The binder, a nanobody, covers a largely nonpolar patch of helices and loops on a DUF6036 family nucleotidyltransferase from Brachybacterium. Aromatic, leucine and proline side chains line this surface, with acidic residues nearby. All structures and binding effects described here are computed, and none is measured.

Target: MSLCHRQNGVYAEGVHIDTAIYLPKGWRDRLISWPLRSSEPADPRFLDPYDLAISKLGVAREKDVEFVAALISQDLLVLDVLQERVALLPDEHAEVRRRVTSFLRSCRHW

Starting nanobody: QVQLVETGGGLVQPGGSLRLSCTASGFRFGLYYSTWYRQAPGKQRELVAVIIDVYGLINYTDSVRGRFTISRDNTKNMVYLQMNSLKPEDTAVYYCNVYNNSSWGQGTQVTVSS

The predicted pose of the binder on its target:
Amino acid sequence: MSLCHRQNGVYAEGVHIDTAIYLPKGWRDRLISWPLRSSEPADPRFLDPYDLAISKLGVAREKDVEFVAALISQDLLVLDVLQERVALLPDEHAEVRRRVTSFLRSCRHW
Amino acid sequence: QVQLVETGGGLVQPGGSLRLSCTASGFRFGLYYSTWYRQAPGKQRELVAVIIDVYGLINYTDSVRGRFTISRDNTKNMVYLQMNSLKPEDTAVYYCNVYNNSSWGQGTQVTVSS
């Protein structure tokens, strides 16, 4: 928490793993550990940015789409990797997987 | 295979400044997680700075906070470490790294001495 506000970066809303709905297979193995001082009581984990982006595109609120679009435009996320990641959404989210795949294809014409 | 090349080290007086550069190649995911480590003779390699751009998160080890600044240019696959107000205890070989990579470059020597 205190780490999130030292630069002009947006504080990532704590992605509590329990609140993310559309998570690609293997997301647990891709969690990013944040270095902590020895006195911290918890070891915060963050979703891999590609898993975060797929989850946000699954929810598809206007702000979520804008967030991901900004990351693509800044070359922080690569479209080819996003396409690979969306394919890992479980079959219970097949409709979402199809919709997000189509959205990402449309981004290539920007 | 990820290739990491650190440059920009040198000999500098206490209070001086250096800017280190790291070129990463063979990496396809973008540089959304980047680190700088350093290793002084006879000591273990220690984390100096970390940046996770997607989350807007930057952190430093306490001994460099306020003096060092990590930054990067993802379009050039470059990571930087601006080091100001250098002290003799900053003398070390500096290494960059990226997420989920276990190999290291050759590093760049920083020597702070009068």
């Amino acid at each position: 928490m205190s780490l999130c506000h030292r630069q002009n970066g947006v504080y990532a809303e704590g992605v509590h793993i329990d609140t993310a709905i559309y998570l690609p297979k293997g997301w647990r193995d891709r969690l990013i550990s944040w270095p902590l001082r020895s006195s911290e009581p918890a070891d915060p984990r963050f979703l891999d940015p590609y898993d975060l982006a797929i989850s946000k595109l699954g929810v598809a609120r206007e702000k979520d789409v804008e967030f991901v679009a900004a990351l693509i435009s800044q070359d922080l996320l690569v479209l080819d990797v996003l396409q690979e990641r969306v394919a890992l959404l479980p079959d219970e989210h097949a409709e979402v997987r199809r919709r997000v795949t189509s959205f990402l294809r449309s981004c290539r014409h920007w | 295979q990820v290739q990491l090349v650190e440059t920009g080290g040198g000999l500098v007086q206490p209070g001086g400044s250096l800017r280190l550069s790291c070129t990463a190649s063979g990496f396809r995911f973008g540089l959304y997680y980047s680190t700088w480590y350093r290793q002084a003779p006879g000591k273990q390699r220690e984390l100096v700075a970390v940046i996770i751009d997607v989350y807007g998160l930057i952190n430093y080890t306490d001994s460099v906070r306020g003096r060092f600044t990590i930054s990067r240019d993802n379009t050039k696959n470059m990571v930087y470490l601006q080091m100001n107000s250098l002290k003799p205890e900053d003398t070390a070989v500096y290494y960059c790294n990226v997420y989920n990579n276990s190999s290291w470059g050759q590093g760049t020597q920083v020597t702070v001495s009068s």

Numbering is sequential along each chain and follows no antibody scheme. Initially, CDR1 lies near target Pro49, Tyr50 and Val81, while CDR2 reaches target Trp34, Phe46 and Leu71. Each candidate edits the nanobody and is compared with the baseline, the best design up to that point.

## Candidate 1: Y32W+G56Y

Binder Tyr32 hydrogen-bonds to target Asp48 and rests against Pro49 and Tyr50; binder Gly56 grazes target Cys4, Gly9 and Val10. Predicted affinity is higher, and this candidate becomes the baseline. Trp32 contacts target Ile32, Pro49, Leu76 and Leu77, forming a backbone hydrogen bond with Leu76, while Tyr56 finds no lasting partner. The larger indole plausibly suits this nonpolar surface, though neither edit is tested alone.

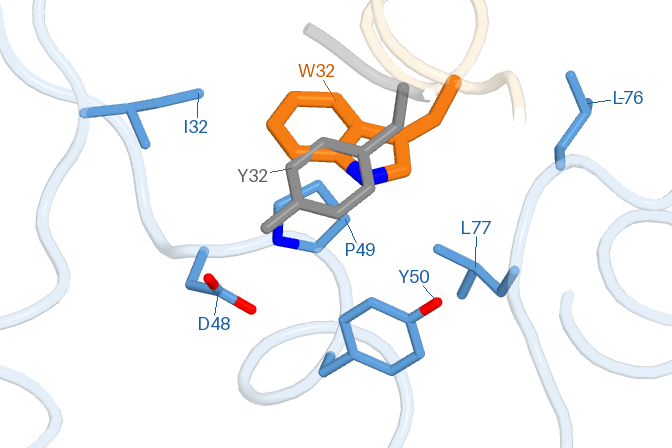
Y32W, old side chain gray and new orange, with target Ile32, Asp48, Pro49, Tyr50, Leu76 and Leu77 in blue. Throughout, dashed lines are the polar contacts of just the one model drawn; the text follows the consensus of the predictions, so the two can differ.

## Candidate 2: V54S

Binder Val54 sits against target Pro49 and Leu71. Serine ranks far worse, and the nanobody cannot be placed reliably. A small, polar side chain probably covers these hydrophobic neighbors poorly.

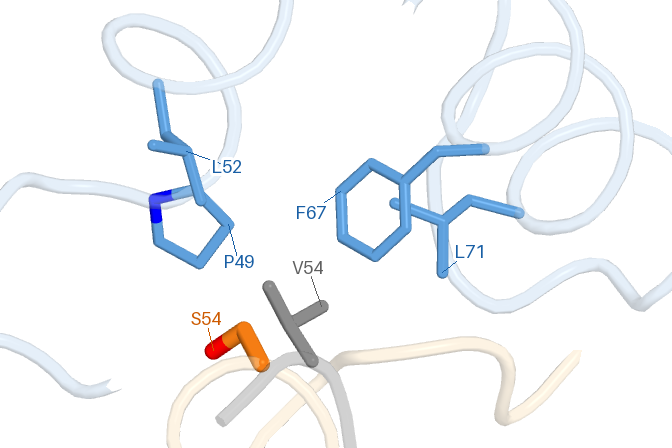
V54S overlaid on the baseline pose, near target Pro49 and Leu71.

## Candidate 3: L31Y+Y55L

Binder Leu31 touches target Asp75 and Leu76, with backbone hydrogen bonds to both. Binder Tyr55 meets target Phe46 and Leu52 and hydrogen-bonds to the Leu47 backbone. The pair is predicted to be severely damaging, leaving no dependable pose. Leucine lacks tyrosine's ring and hydroxyl, but L31Y may also contribute.

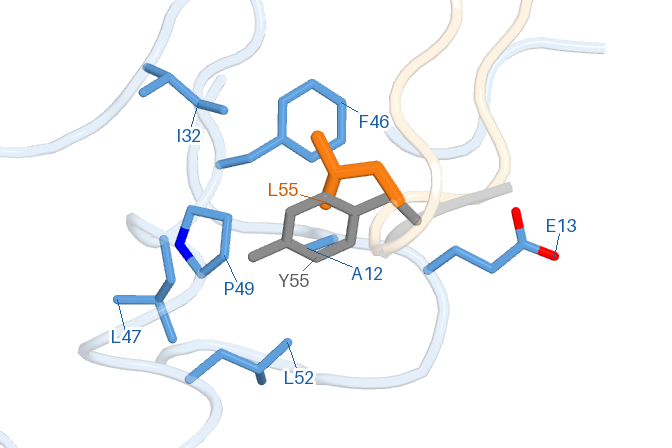
Y55L overlaid on the baseline pose, beside target Phe46, Leu47 and Leu52.

## Candidate 4: R28E+L31N

Binder Arg28 skims target Val78 and Val81, and binder Leu31 lies along target Asp75 and Leu76. Predicted affinity is much lower. The nanobody adopts a different pose, with Glu28 brushing target Phe67 and Asn31 brushing Lys56 and Phe67. Either the charge reversal near an acidic surface or the lost leucine could be responsible.

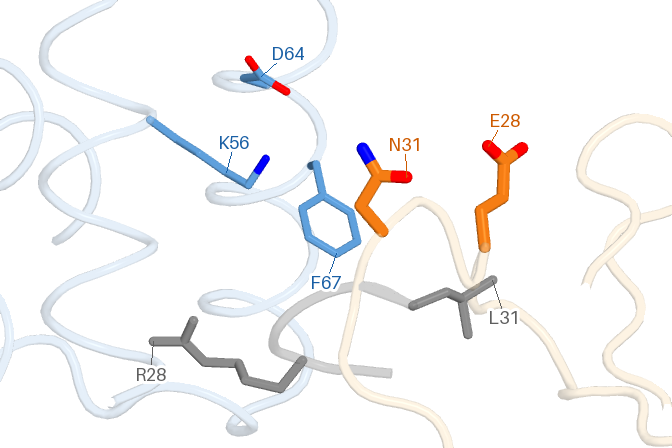
R28E+L31N with the old binder overlaid on the new pose, near target Lys56 and Phe67.

## Candidate 5: G30L

Binder Gly30 lightly contacts target Tyr50, Asp75, Leu76 and Val78. Leucine is predicted to diminish binding sharply, and the pose becomes uncertain. There may be no room for a side chain, or the loop may need glycine's backbone freedom.

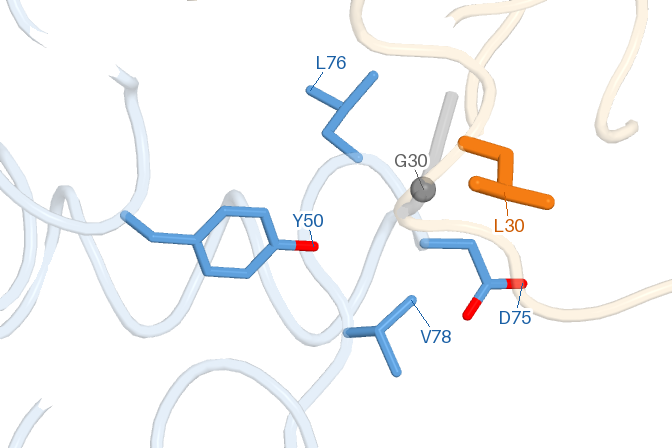
G30L overlaid on the baseline pose, among target Tyr50, Asp75, Leu76 and Val78.

## Candidate 6: F29S+I58Y

Binder Phe29 makes a backbone hydrogen bond to target Tyr50, and binder Ile58 grazes target Trp34. The edits are predicted to be neutral, so the baseline stays. Both contacts persist, and binder Tyr99 gains one with target Ile32. Serine presumably suffices because the bond uses the main chain.

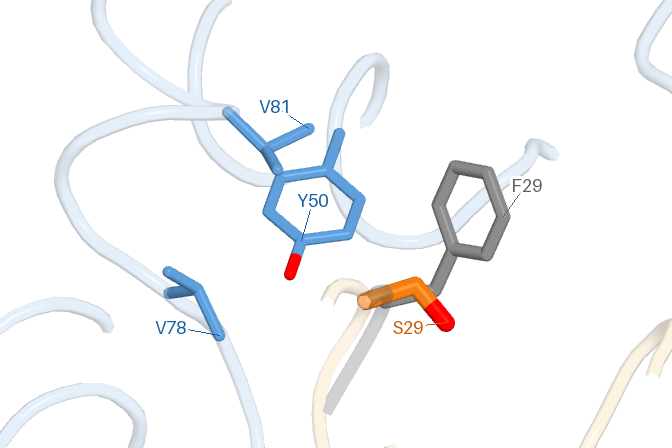
F29S beside target Tyr50, Val78 and Val81.

## Candidate 7: R28W+L57W

Binder Arg28 only brushes target Val78 and Val81, whereas binder Leu57 nestles against target Trp34 and Phe46. This candidate ranks far worse and has no trustworthy pose. Tryptophan might crowd the aromatic pair at position 57, although the two edits cannot be separated.

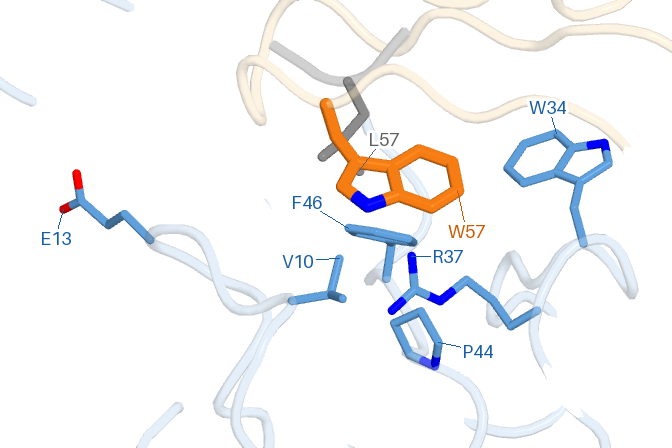
L57W with target Trp34 and Phe46.

## Candidate 8: V54R+Y55R

Binder Val54 and Tyr55 together cover target Phe46, Pro49, Leu52 and Leu71. Two arginines are predicted to be highly deleterious, and no clear binding mode emerges. Burying charge among these nonpolar residues is likely costly.

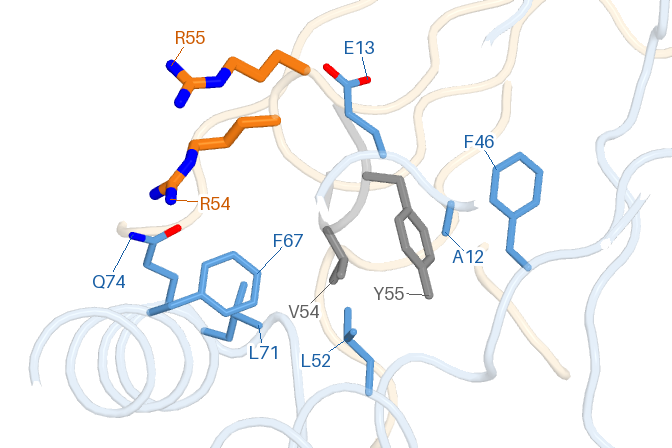
V54R+Y55R overlaid on the baseline pose, near target Phe46, Leu52 and Leu71.

## Candidate 9: D53S

Binder Asp53 lies against target Leu76. Serine is predicted to boost binding and joins the baseline. It keeps that contact, and binder Tyr99 now meets target Ile32. That gain also appears in candidate 6 without benefit, so a likelier explanation is the removal of a charge beside leucine.

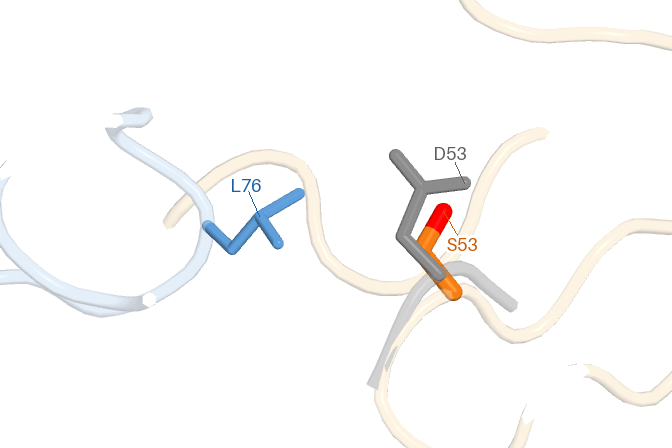
D53S next to target Leu76.

## Candidate 10: Y55V+N59T

Binder Tyr55 engages target Phe46, Leu47 and Leu52. Binder Asn59 touches target Trp34 and Leu36 and hydrogen-bonds to the backbones of Pro35 and Leu36. Predicted affinity is far lower, with the placement unresolved. Both shorter side chains may fail to reach the original hydrogen-bond partners.

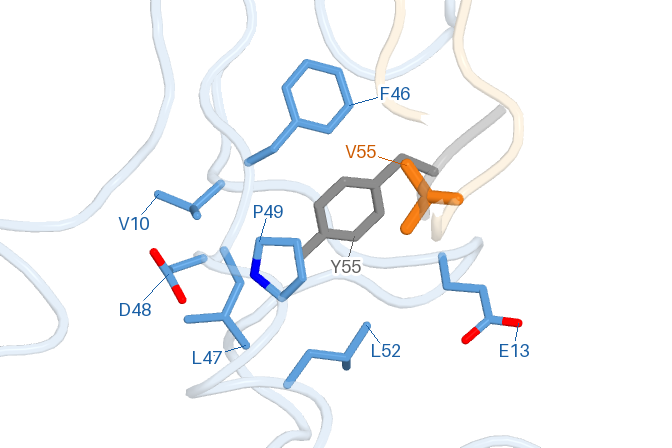
Y55V with target Phe46, Leu47 and Leu52.

## Candidate 11: G30R+N59L

Binder Gly30 sits close to target Tyr50 and Leu76, while binder Asn59 bonds to the target backbone at Pro35 and Leu36. The combination ranks much worse, and the pose shifts. Arg30 has no stable partner, and Leu59 retains only target Trp34. Binder Tyr55 gains target Val15, but binder Phe27 and Phe29 lose their contacts. Added bulk at 30 and the missing amide at 59 are both plausible causes.

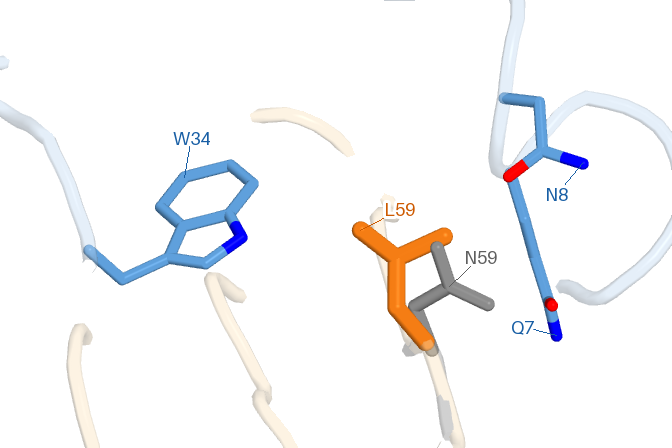
N59L with the old binder overlaid on the new pose, near target Gln7, Asn8 and Trp34.

## Candidate 12: W32L+I52M

Binder Trp32 spans target Ile32, Pro49, Leu76 and Leu77; binder Ile52 leans on target Trp34. These edits are predicted to diminish binding greatly. Leu32 gains target Tyr50 but loses Ile32 and the Leu76 hydrogen bond, and Met52 adds target Phe46. Despite new contacts elsewhere, binder Phe27 disengages and binder Leu31 loses its bond to target Asp75. The indole may help position CDR1, though I52M could share the blame.

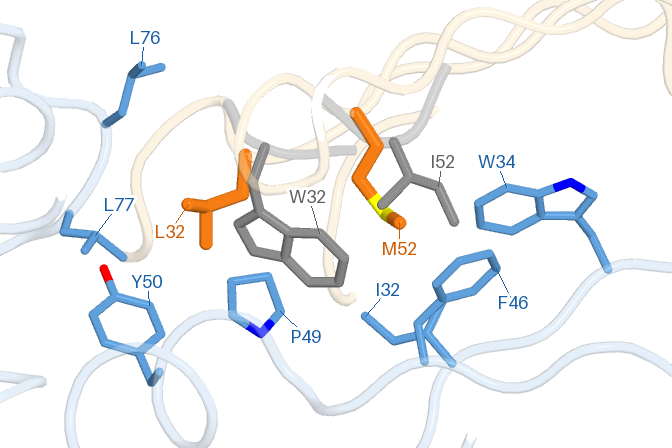
W32L+I52M amid target Ile32, Trp34, Phe46, Pro49, Tyr50 and Leu76.

## Candidate 13: F29L+Y55Q

Binder Phe29 bonds through its backbone to target Tyr50, and binder Tyr55 adjoins target Phe46, Leu47 and Leu52. Predicted affinity is much lower, and the docking is unreliable. Since position 29 accepts serine in candidate 6, suspicion falls on glutamine, which can hydrogen-bond but has no ring.

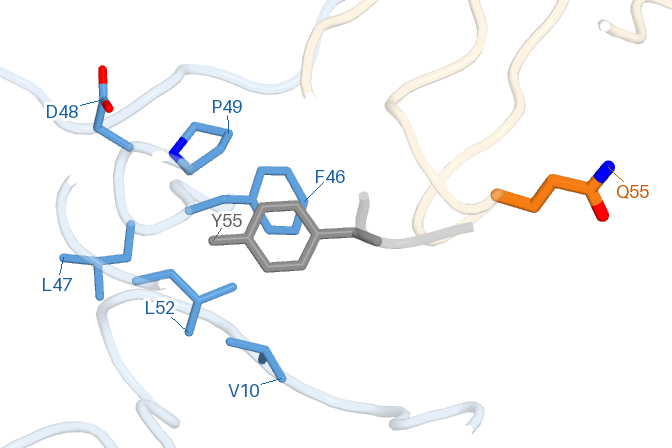
Y55Q overlaid on the baseline pose, near target Phe46, Leu47 and Leu52.

## Candidate 14: G30R+Y55D

Binder Gly30 skirts target Asp75 and Leu76; binder Tyr55 rests against target Phe46 and Leu52. The pair is predicted to be very damaging, yielding no credible pose. Arginine may crowd CDR1, and aspartate would put charge beside nonpolar residues.

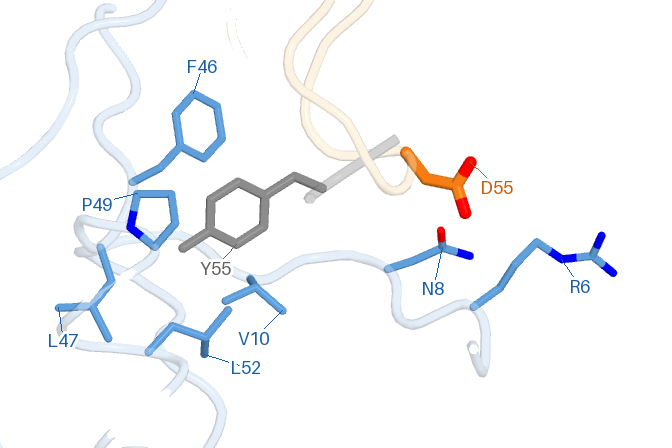
Y55D overlaid on the baseline pose, beside target Phe46 and Leu52.

## Candidate 15: F27R+Y33L

Binder Phe27 contacts target Asp75 and Val78, while binder Tyr33 just reaches target Pro35. This candidate ranks worse. Arg27 merely grazes Val78, and Leu33 has no consistent partner. Hydrogen bonds from binder Asn59, Arg72 and Asn77 to target Pro35, Gln74 and Asp75, respectively, disappear, suggesting that one or both rings help seat the nanobody.

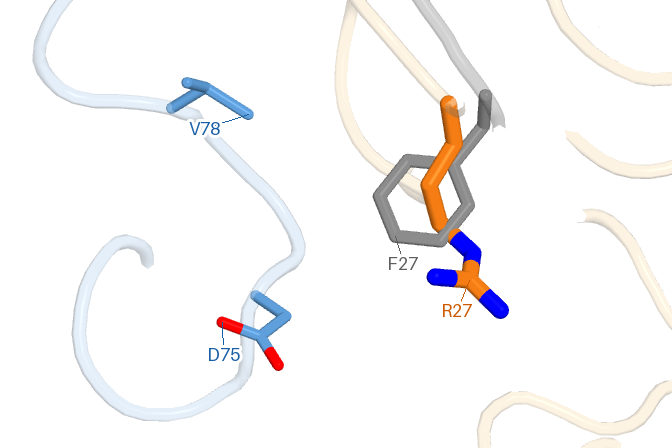
F27R beside target Asp75 and Val78.

## Candidate 16: R28K+Y99Q

Binder Arg28 brushes target Val78 and Val81, and binder Tyr99 in CDR3 covers target Ile32. The edits are predicted to be strongly deleterious. Lys28 keeps the light contacts, but Gln99 loses its partner; binder Phe27 also detaches, and binder Leu31 loses its bond to target Leu76. Losing the ring seems likelier to matter than the conservative lysine swap, though neither is isolated.

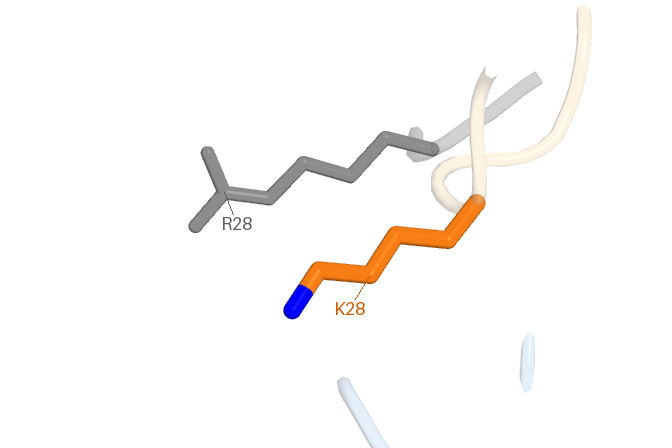
R28K, with no target residue close enough to draw.

## Candidate 17: Y55R

Binder Tyr55 lies against target Phe46 and Leu52 and bonds to the Leu47 backbone. With arginine, predicted affinity is far lower and the pose is in doubt. This edit alone could account for candidate 8, probably because a flexible, charged chain cannot replace the ring's nonpolar fit.

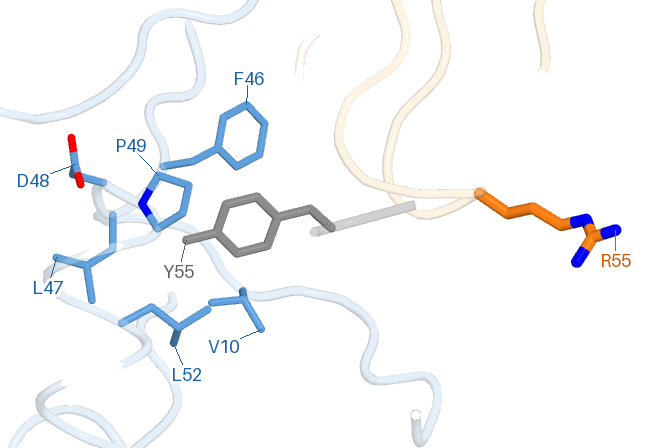
Y55R overlaid on the baseline pose, near target Phe46, Leu47 and Leu52.

## Candidate 18: V50L

Binder Val50 touches target Trp34 and Pro35. Leucine is predicted to be tolerated, without advantage, and is not carried forward. Both contacts remain, suggesting room for a slightly larger aliphatic group.

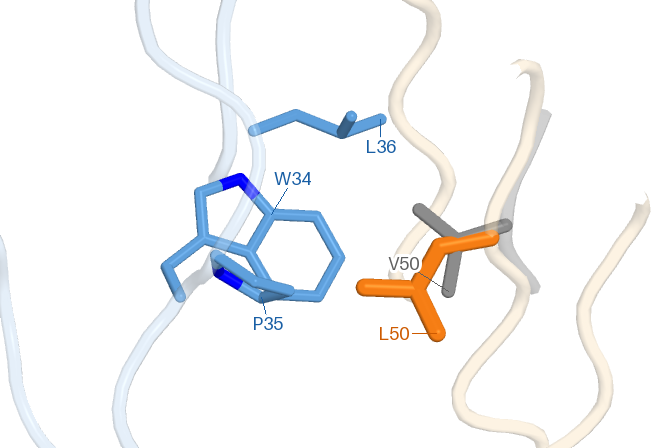
V50L with target Trp34, Pro35 and Leu36.

## What the predictions favor

The best design is candidate 9, carrying Y32W+D53S+G56Y. Its predicted affinity is far higher than the starting design's, and its modelled interface is moderately confident.

Final nanobody: QVQLVETGGGLVQPGGSLRLSCTASGFRFGLWYSTWYRQAPGKQRELVAVIISVYYLINYTDSVRGRFTISRDNTKNMVYLQMNSLKPEDTAVYYCNVYNNSSWGQGTQVTVSS

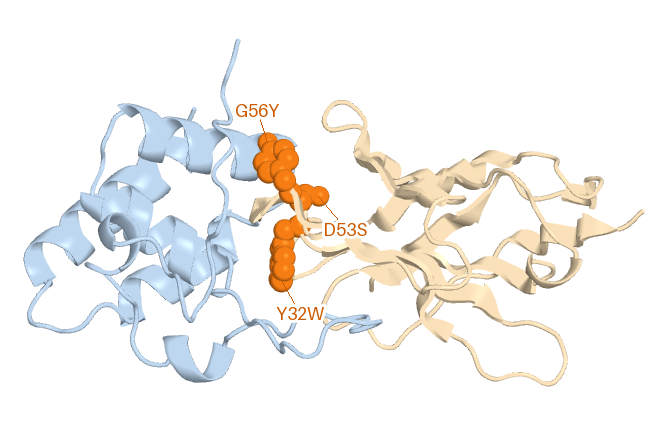
The final complex, target pale blue and binder pale orange, with the side chains from Y32W+D53S+G56Y as orange spheres.

In CDR1, the predictions favor a large aromatic at binder position 32, over target Ile32, Pro49, Leu76 and Leu77, with glycine at 30 and backbone pairing to target Asp75 and Leu76. In CDR2, they favor small, uncharged serine at 53, nonpolar valine at 54, and tyrosine at 55, whose ring meets target Phe46 and Leu52. Every candidate replacing Tyr55 ranks far worse.

Evidence from paired edits more tentatively supports keeping binder Phe27, Leu31, Leu57 and Tyr99 for packing, and Asn59 for hydrogen bonds to the target backbone. Binder positions 29, 50 and 58 appear more permissive. The predictions argue against bulk at 30, charge at 53 or 55, and a small polar side chain at 54.